The target is a CheW-like domain-containing protein from Prochlorothrix hollandica.

Target sequence: MTTAANASPRALSPASTYPQDFREQFLSCSLGSRTAILLPVIQLIEILNISPDQITPIPHLPSWVRGVYNWRGEVLWIVDLARLLGIESEPLAQRAAPLVSPALANSQVVVLQGQPVTGTGTWATLAVLVDQVGDLEWCAADTIQSPPAAAFTPTLARFLQGYWLKGNGDVFLCLSVETIFAAMPQANLA

Starting minibinder: SFSFYDLEQRKRLKRAVEKLLSVYKGFGLPISLEFLEEILRRVFKNTPINLDEIEAIYKKYFGQ

In silico complex, binder last:
């Protein structure tokens, strides 16, 4: 059914047709203490709550490659999203030498769907670690603003679709799933 | 029956090997067959591993 149009501009477009059904749904997530991001729901397969013991670390890869997880009998690569974006993660819980509990706390992982994998009948999949999964947000595409060049580091800017300012003043970074997948290369045997 | 389960398990293992190797090759990084086997045993602890099949796939990516 239709959604309310009260979030739209006052019909200022030439077309006078700003349909409410053009809103897209995003999952909000937090990275570190101060960064909120949005991931498009249409590209989300699953949210997992997994223990660190279930992630097999893989040495000699870039530091933002957290490791692999046995997902439904398949290998799932897990990317540390904060490290990929160059955002300082919560170092106390993950890097400090604490008592046992914080090191064993479960991680929230979002499984992303990419492009079909040629010759396999499957899709590319990749997971990202986030600090917390938040709420769903409905965003009209024309309310996602282009990031000013000086506002973000070059590392972060590579992964931004834009940013979204919620009515209450909260700022969300809209990430491009395509660029996240591109950071994780696939071999081409052809 | 049991043969279907075994066949599906082998298909999943083959896909897992290809997924691991494609990322290493994509980064231009080497991986030994021995290290690949160690990863697979840690990820798939109770799954039988056919080393001849794994080596055959390995040679496609890092042929010798």
């Amino acid at each position: 059914m239709t959604t309310a149009a009260n979030a739209s501009p006052r019909a200022l477009s030439p077309a006078s047709t700003y349909p409410q059904d053009f809103r897209e749904q995003f999952l909000s997530c937090s990275l570190g203490s101060r960064t909120a991001i949005l991931l498009p729901v249409i590209q989300l397969i699953e949210i997992l709550n997994i223990s660190p013991d279930q992630i097999t670390p893989i040495p000699h890869l870039p530091s933002w490659v957290r490791g692999v997880y046995n997902w439904r009998g398949e290998v799932l690569w897990i990317v540390d999203l904060a490290r990929l974006l160059g955002i300082e993660s919560e170092p106390l819980a993950q890097r400090a030498a604490p008592l046992v509990s914080p090191a064993l706390a479960n991680s929230q992982v979002v499984v992303l769907q990419g492009q079909p994998v040629t010759g396999t009948g499957t899709w590319a999949t990749l997971a990202v670690l986030v600090d917390q999964v938040g709420d769903l947000e409905w965003c009209a595409a024309d309310t996602i603003q282009s990031p000013p060049a000086a506002a973000f580091t070059p590392t972060l800017a590579r992964f931004l679709q834009g940013y979204w300012l919620k009515g209450n003043g909260d700022v969300f970074l809209c990430l491009s799933v395509e660029t996240i997948f591109a950071a994780m290369p696939q071999a081409n045997l052809a | 029956s049991f043969s279907f389960y075994d066949l599906e398990q082998r298909k999943r293992l083959k896909r897992a090997v290809e997924k691991l190797l494609s990322v290493y090759k994509g980064f231009g990084l080497p991986i030994s067959l021995e290290f690949l086997e160690e990863i697979l045993r840690r990820v798939f602890k109770n799954t039988p591993i056919n080393l001849d099949e794994i080596e055959a796939i390995y040679k496609k990516y890092f042929g010798q």

All structures and outcomes here are computed predictions, not measurements of binding.

## Variant 1: position 9

Mutating the binder's glutamine 9 to glutamate leaves predicted binding about the same. Neither side chain makes steady contact with the target from this spot on helix 1, so the starting design stays.

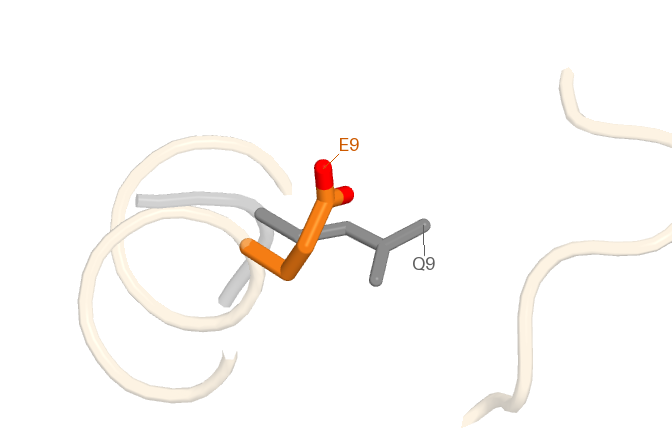
Glutamine 9 to glutamate, with the old side chain gray and the new one orange; target residues, blue in close-ups, are too distant to appear. The close-ups each come from a single predicted structure, whose polar contacts are dashed; only those that persist from model to model count as bonds in the text.

## Variant 2: positions 12, 27, 29 and 44

With arginine 12 to alanine, phenylalanine 27 to leucine, leucine 29 to phenylalanine and phenylalanine 44 to serine, the design is predicted to bind far more weakly. It has no reliable modelled pose, so its contacts are unknown. Originally, binder Phe27 lies against a hydrophobic target patch around Trp64, and binder Phe44 against target Val75. Shrinking both may remove too much nonpolar surface, but no single mutation can be blamed.

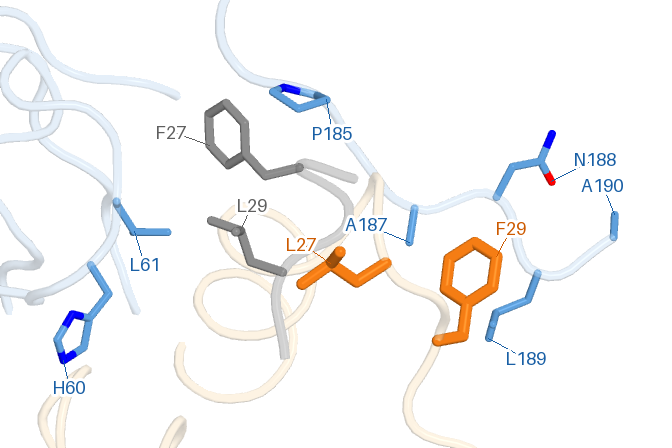
Phenylalanine 27 to leucine and leucine 29 to phenylalanine, overlaid on the earlier pose near target His60, Leu61 and Pro185.

## Variant 3: position 24

Changing tyrosine 24 to valine gives a design predicted to bind more tightly, and it becomes the best design so far. On helix 1, the tyrosine rests against target Ile58 and Leu61, whereas valine meets target Trp77. Nearby, binder Lys19 trades a backbone hydrogen bond to that tryptophan for packing against it. A compact hydrophobic side chain may let the helix settle better here.

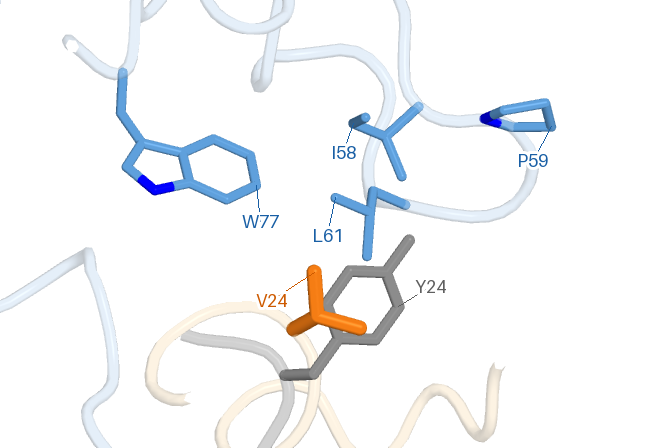
Tyrosine 24 to valine, among target Ile58, Pro59, Leu61 and Trp77.

## Variant 4: position 24

Taking valine 24 to alanine is predicted to make the design bind more weakly. The contact with target Trp77 disappears, probably because a lone methyl group cannot reach the ring. Smaller is useful only up to a point, and valine stays.

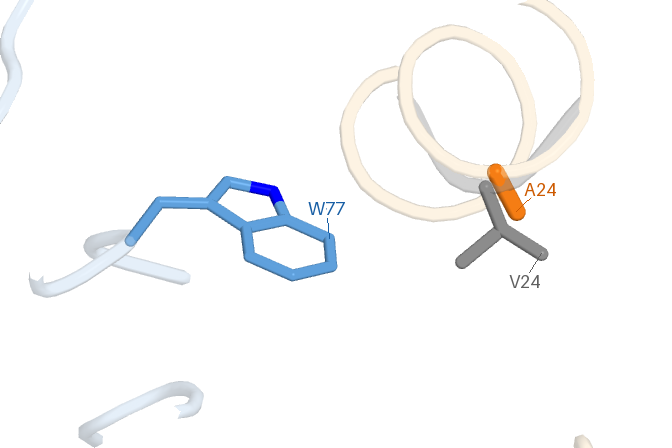
Valine 24 to alanine, beside target Trp77.

## Variant 5: position 46

Asparagine 46 to aspartate makes little difference to predicted binding and is not kept. Neither version of this binder loop residue engages the target, so the added charge has no evident partner.

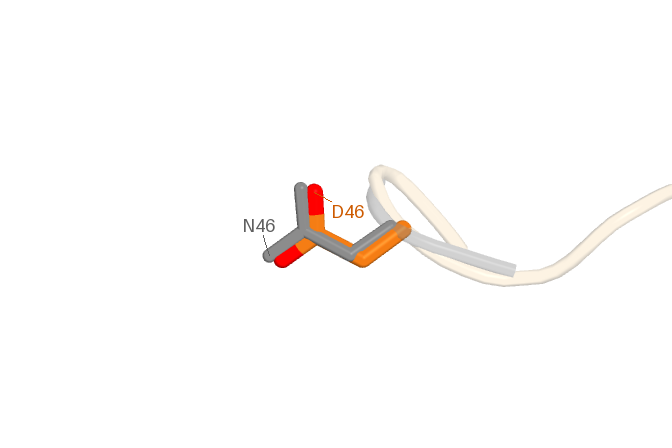
Asparagine 46 to aspartate, with no target residue near enough to draw.

## Variant 6: position 43

The variant carrying valine 43 to asparagine is predicted to bind far more weakly. On helix 2, valine fits against target Thr56 and Asn70. Asparagine keeps the backbone hydrogen bond to Asn70 and adds a hydrogen bond to Thr56, but loses the packing. Binder Lys19 and Leu20 also lose their packing against target Trp77. A new hydrogen bond apparently cannot repay these losses and the cost of stripping water from an amide.

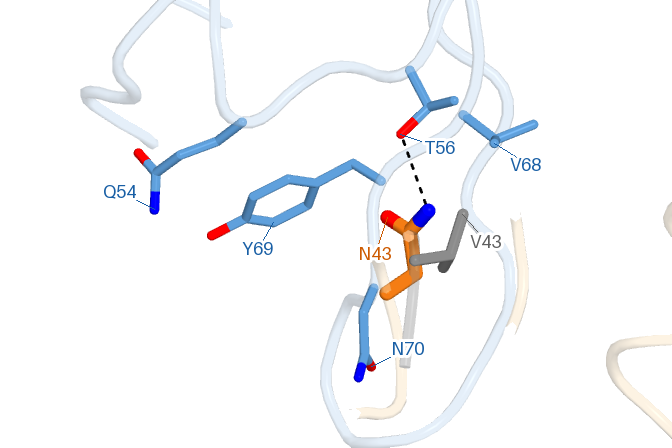
Valine 43 to asparagine, near target Thr56, Val68 and Asn70.

## Variant 7: position 29

After mutation of leucine 29 to phenylalanine, the design is predicted to bind about as tightly as before. In this binder loop, leucine touches target Leu61, while the ring also reaches Ile58 and His60. Broader contact brings no clear benefit, and leucine remains.

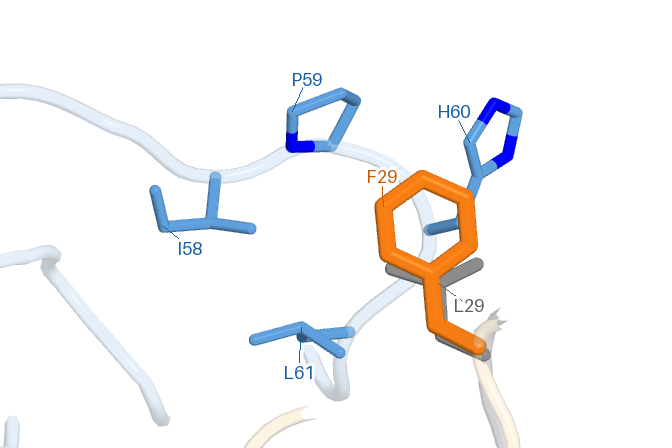
Leucine 29 to phenylalanine, alongside target Ile58, Pro59, His60 and Leu61.

## Variant 8: position 12

Reversing a charge, arginine 12 to glutamate, leaves predicted binding essentially unchanged. The arginine on helix 1 lies against target Gly73 and Glu74, while glutamate makes no lasting contact. That packing therefore seems to contribute little, though arginine is retained.

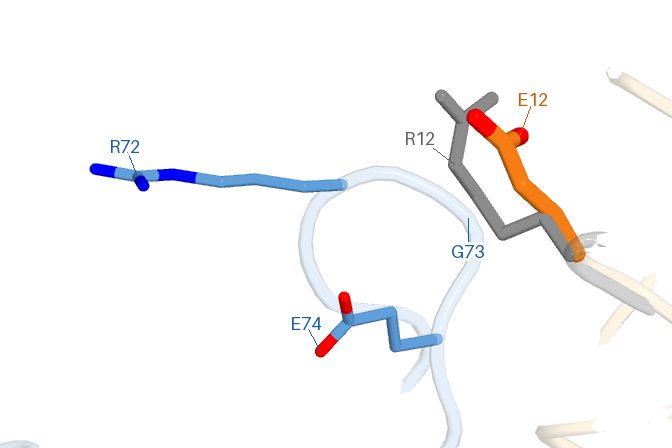
Arginine 12 to glutamate, near target Arg72, Gly73 and Glu74.

## Variant 9: positions 12, 20, 26 and 61

Combining arginine 12 to threonine, leucine 20 to threonine, glycine 26 to phenylalanine and tyrosine 61 to phenylalanine yields a design predicted to bind far more weakly. Binder Leu20, on helix 1, sits against target Val75 and Trp77, which the smaller, polar threonine only grazes. Binder Phe26 gains packing on target Pro185, but binder Phe61 loses target Leu189, and binder Ser22 loses its backbone hydrogen bond with target Ala187. Poorer hydrophobic cover at position 20 is a plausible cause, though it is not tested alone.

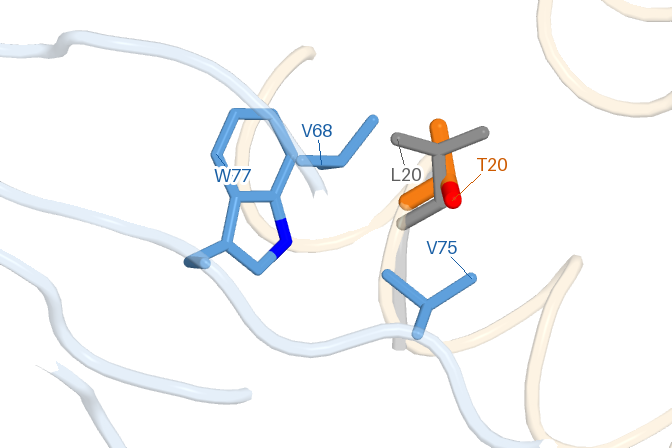
Leucine 20 to threonine, facing target Val68, Val75 and Trp77.

## Variant 10: position 61

By itself, tyrosine 61 to phenylalanine has no clear effect on predicted binding and is not adopted. Either ring on helix 3 leans on target Leu189, suggesting that the hydroxyl is dispensable. This mutation alone does not explain variant 9.

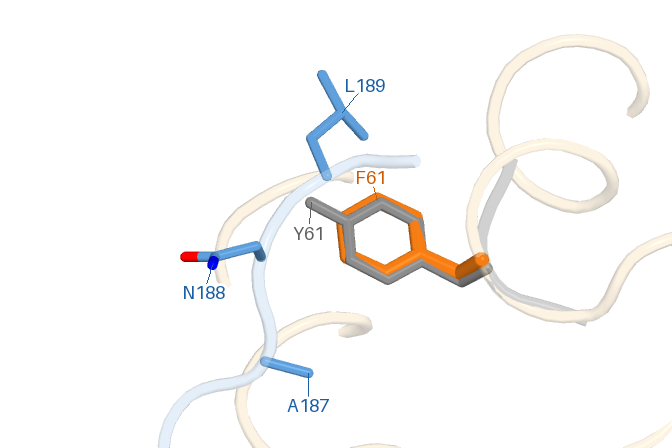
Tyrosine 61 to phenylalanine, next to target Ala187, Asn188 and Leu189.

## Variant 11: positions 12, 26, 27 and 60

A design with arginine 12 to glutamine, glycine 26 to lysine, phenylalanine 27 to tyrosine and lysine 60 to glycine is predicted to bind more weakly. Binder Gln12, Lys26 and Tyr27 all form hydrogen bonds to the target backbone. However, Tyr27 gives up packing on target Leu61, Val65, Met184 and Pro185, and binder Gly60 no longer reaches target Leu189. The hydroxyl may shift the ring off its hydrophobic patch, although the mutations' effects cannot be separated.

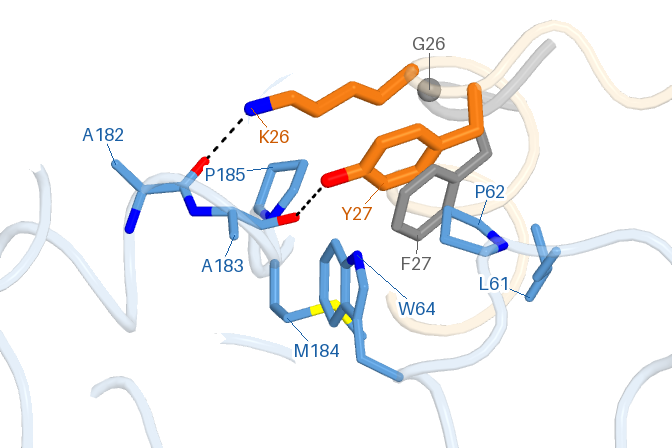
Phenylalanine 27 to tyrosine and glycine 26 to lysine, near target Trp64, Ala182, Ala183 and Pro185.

## Variant 12: positions 29, 43, 44 and 60

Together, leucine 29 to glutamine, valine 43 to alanine, phenylalanine 44 to tyrosine and lysine 60 to isoleucine are predicted to make the design bind far more weakly. Binder Ala43 keeps its backbone hydrogen bond but stops packing against target Thr56 and Asn70, and binder Arg42 also loses Thr56. New hydrogen bonds from binder Tyr44 to the target backbone do not rescue the design. Variant 6 makes position 43 a reasonable suspect, without clearing the others.

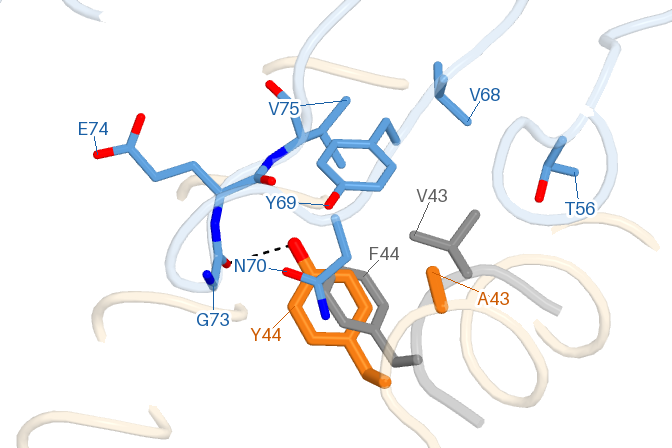
Phenylalanine 44 to tyrosine and valine 43 to alanine, with target Thr56, Asn70, Gly73, Glu74 and Val75.

## Variant 13: positions 11, 16, 20 and 35

With lysine 11 to arginine, alanine 16 to glycine, leucine 20 to isoleucine and phenylalanine 35 to aspartate, the design is predicted to bind more tightly. All four mutations enter the best design so far.

Binder Ile20 preserves the hydrophobic contact with target Val75 and Trp77. Binder Gly16 and Asp35 only brush target Val75 and Pro59, respectively, where their predecessors packed, and position 11 still makes no steady contact. Elsewhere, binder Lys19 regains its backbone hydrogen bond to target Trp77 while losing other contacts, and binder Val23 and Ile39 pick up target Met184 and Thr56, respectively. The helices may seat better, but the contacts do not single out a cause.

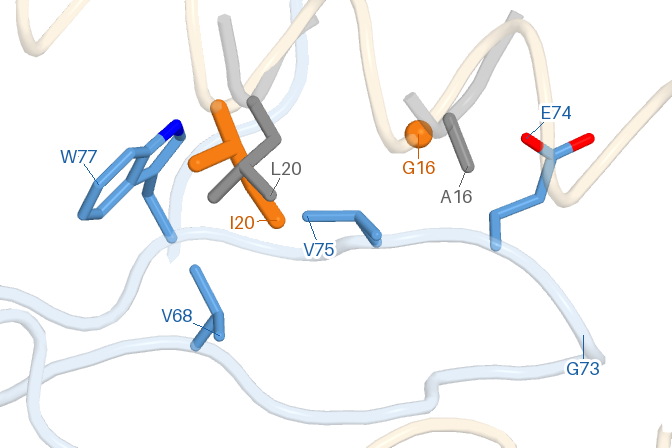
Leucine 20 to isoleucine and alanine 16 to glycine, opposite target Glu74, Val75 and Trp77.

## Variant 14: positions 27, 39, 44 and 60

Phenylalanine 27 to leucine, isoleucine 39 to serine, phenylalanine 44 to leucine and lysine 60 to methionine leave predicted binding about level, and none is kept. Binder Leu27 retains only Pro185 of its target patch, and binder Ser39 hardly reaches target Thr56 and Ile58. Binder Leu44 still covers target Val75, while binder Met60 gains packing on target Leu189. Gains may offset losses, but the contacts do not fully explain this tolerance.

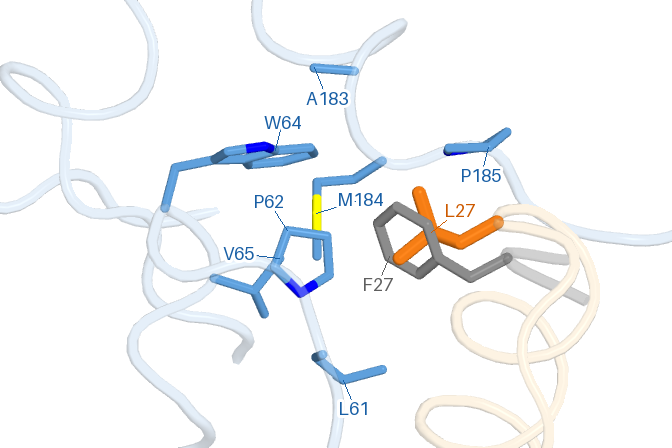
Phenylalanine 27 to leucine, near target Leu61, Pro62, Trp64, Val65 and Pro185.

## Variant 15: positions 9, 15, 39 and 44

The combination of glutamine 9 to serine, arginine 15 to histidine, isoleucine 39 to asparagine and phenylalanine 44 to histidine is predicted to bind more weakly. Binder Arg15 forms a salt bridge with target Glu74, which the shorter, mostly neutral histidine loses. Binder His44 only skims target Val75, whereas binder Asn39 maintains contact with target Thr56 and Ile58. The lost charge pair and looser loop packing may both contribute.

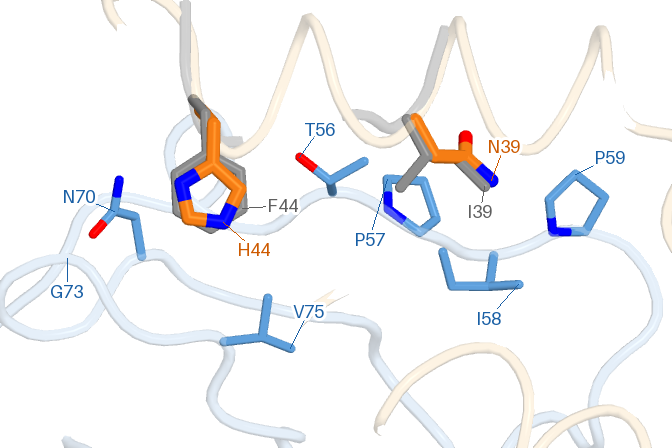
Isoleucine 39 to asparagine and phenylalanine 44 to histidine, with target Thr56, Ile58, Asn70 and Val75.

## Variant 16: positions 20, 22, 44 and 60

Mutating isoleucine 20 to glutamate, serine 22 to tyrosine, phenylalanine 44 to methionine and lysine 60 to tryptophan produces a design predicted to bind far more weakly. The model cannot place it with confidence, so no new contacts can be read. Burying a charge where binder Ile20 meets target Val75 and Trp77 would probably be costly, though the other mutations may also matter.

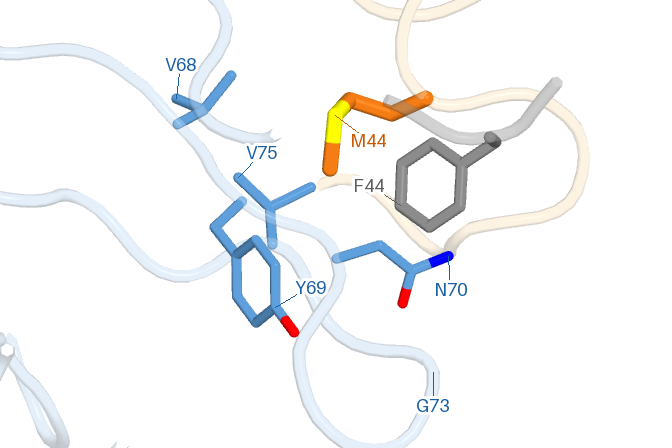
Phenylalanine 44 to methionine, shown with target Val68, Tyr69, Asn70, Gly73 and Val75.

## What the predictions favor

The best design overall is variant 13, predicted to bind far more tightly than the start, with a confidently modelled interface. It carries tyrosine 24 to valine, lysine 11 to arginine, alanine 16 to glycine, leucine 20 to isoleucine and phenylalanine 35 to aspartate.

Final sequence: SFSFYDLEQRRRLKRGVEKILSVVKGFGLPISLEDLEEILRRVFKNTPINLDEIEAIYKKYFGQ

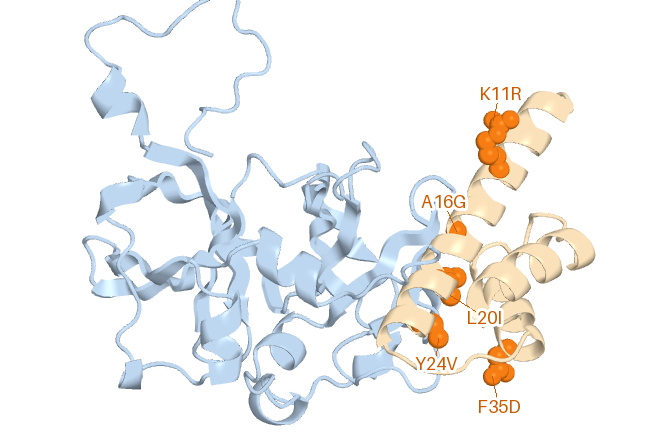
The final complex, with the target pale blue, the binder pale orange and side chains that differ from the start as orange spheres.

The predictions favor well-fitted hydrophobic side chains. The clearest evidence, from single mutations, supports valine at binder positions 24 and 43: it outperforms tyrosine and alanine at the former, and asparagine at the latter, which faces target Thr56 and Asn70.

Combined mutations more tentatively favor isoleucine or leucine at binder position 20, over target Val75 and Trp77, and nonpolar residues at binder positions 27 and 44. Phenylalanine suits both, although leucines are tolerated in one combination. Around this core, the final model has binder Arg15 pairing with target Glu74, and binder Lys19 and Ser22 hydrogen bonding to the target backbone. Binder positions 9, 12, 29, 46 and 61 accept the single mutations tried.

The predictions argue against placing polar or charged groups at binder positions 20 and 43, trimming the valines to alanine, or giving up hydrophobic packing for an extra hydrogen bond.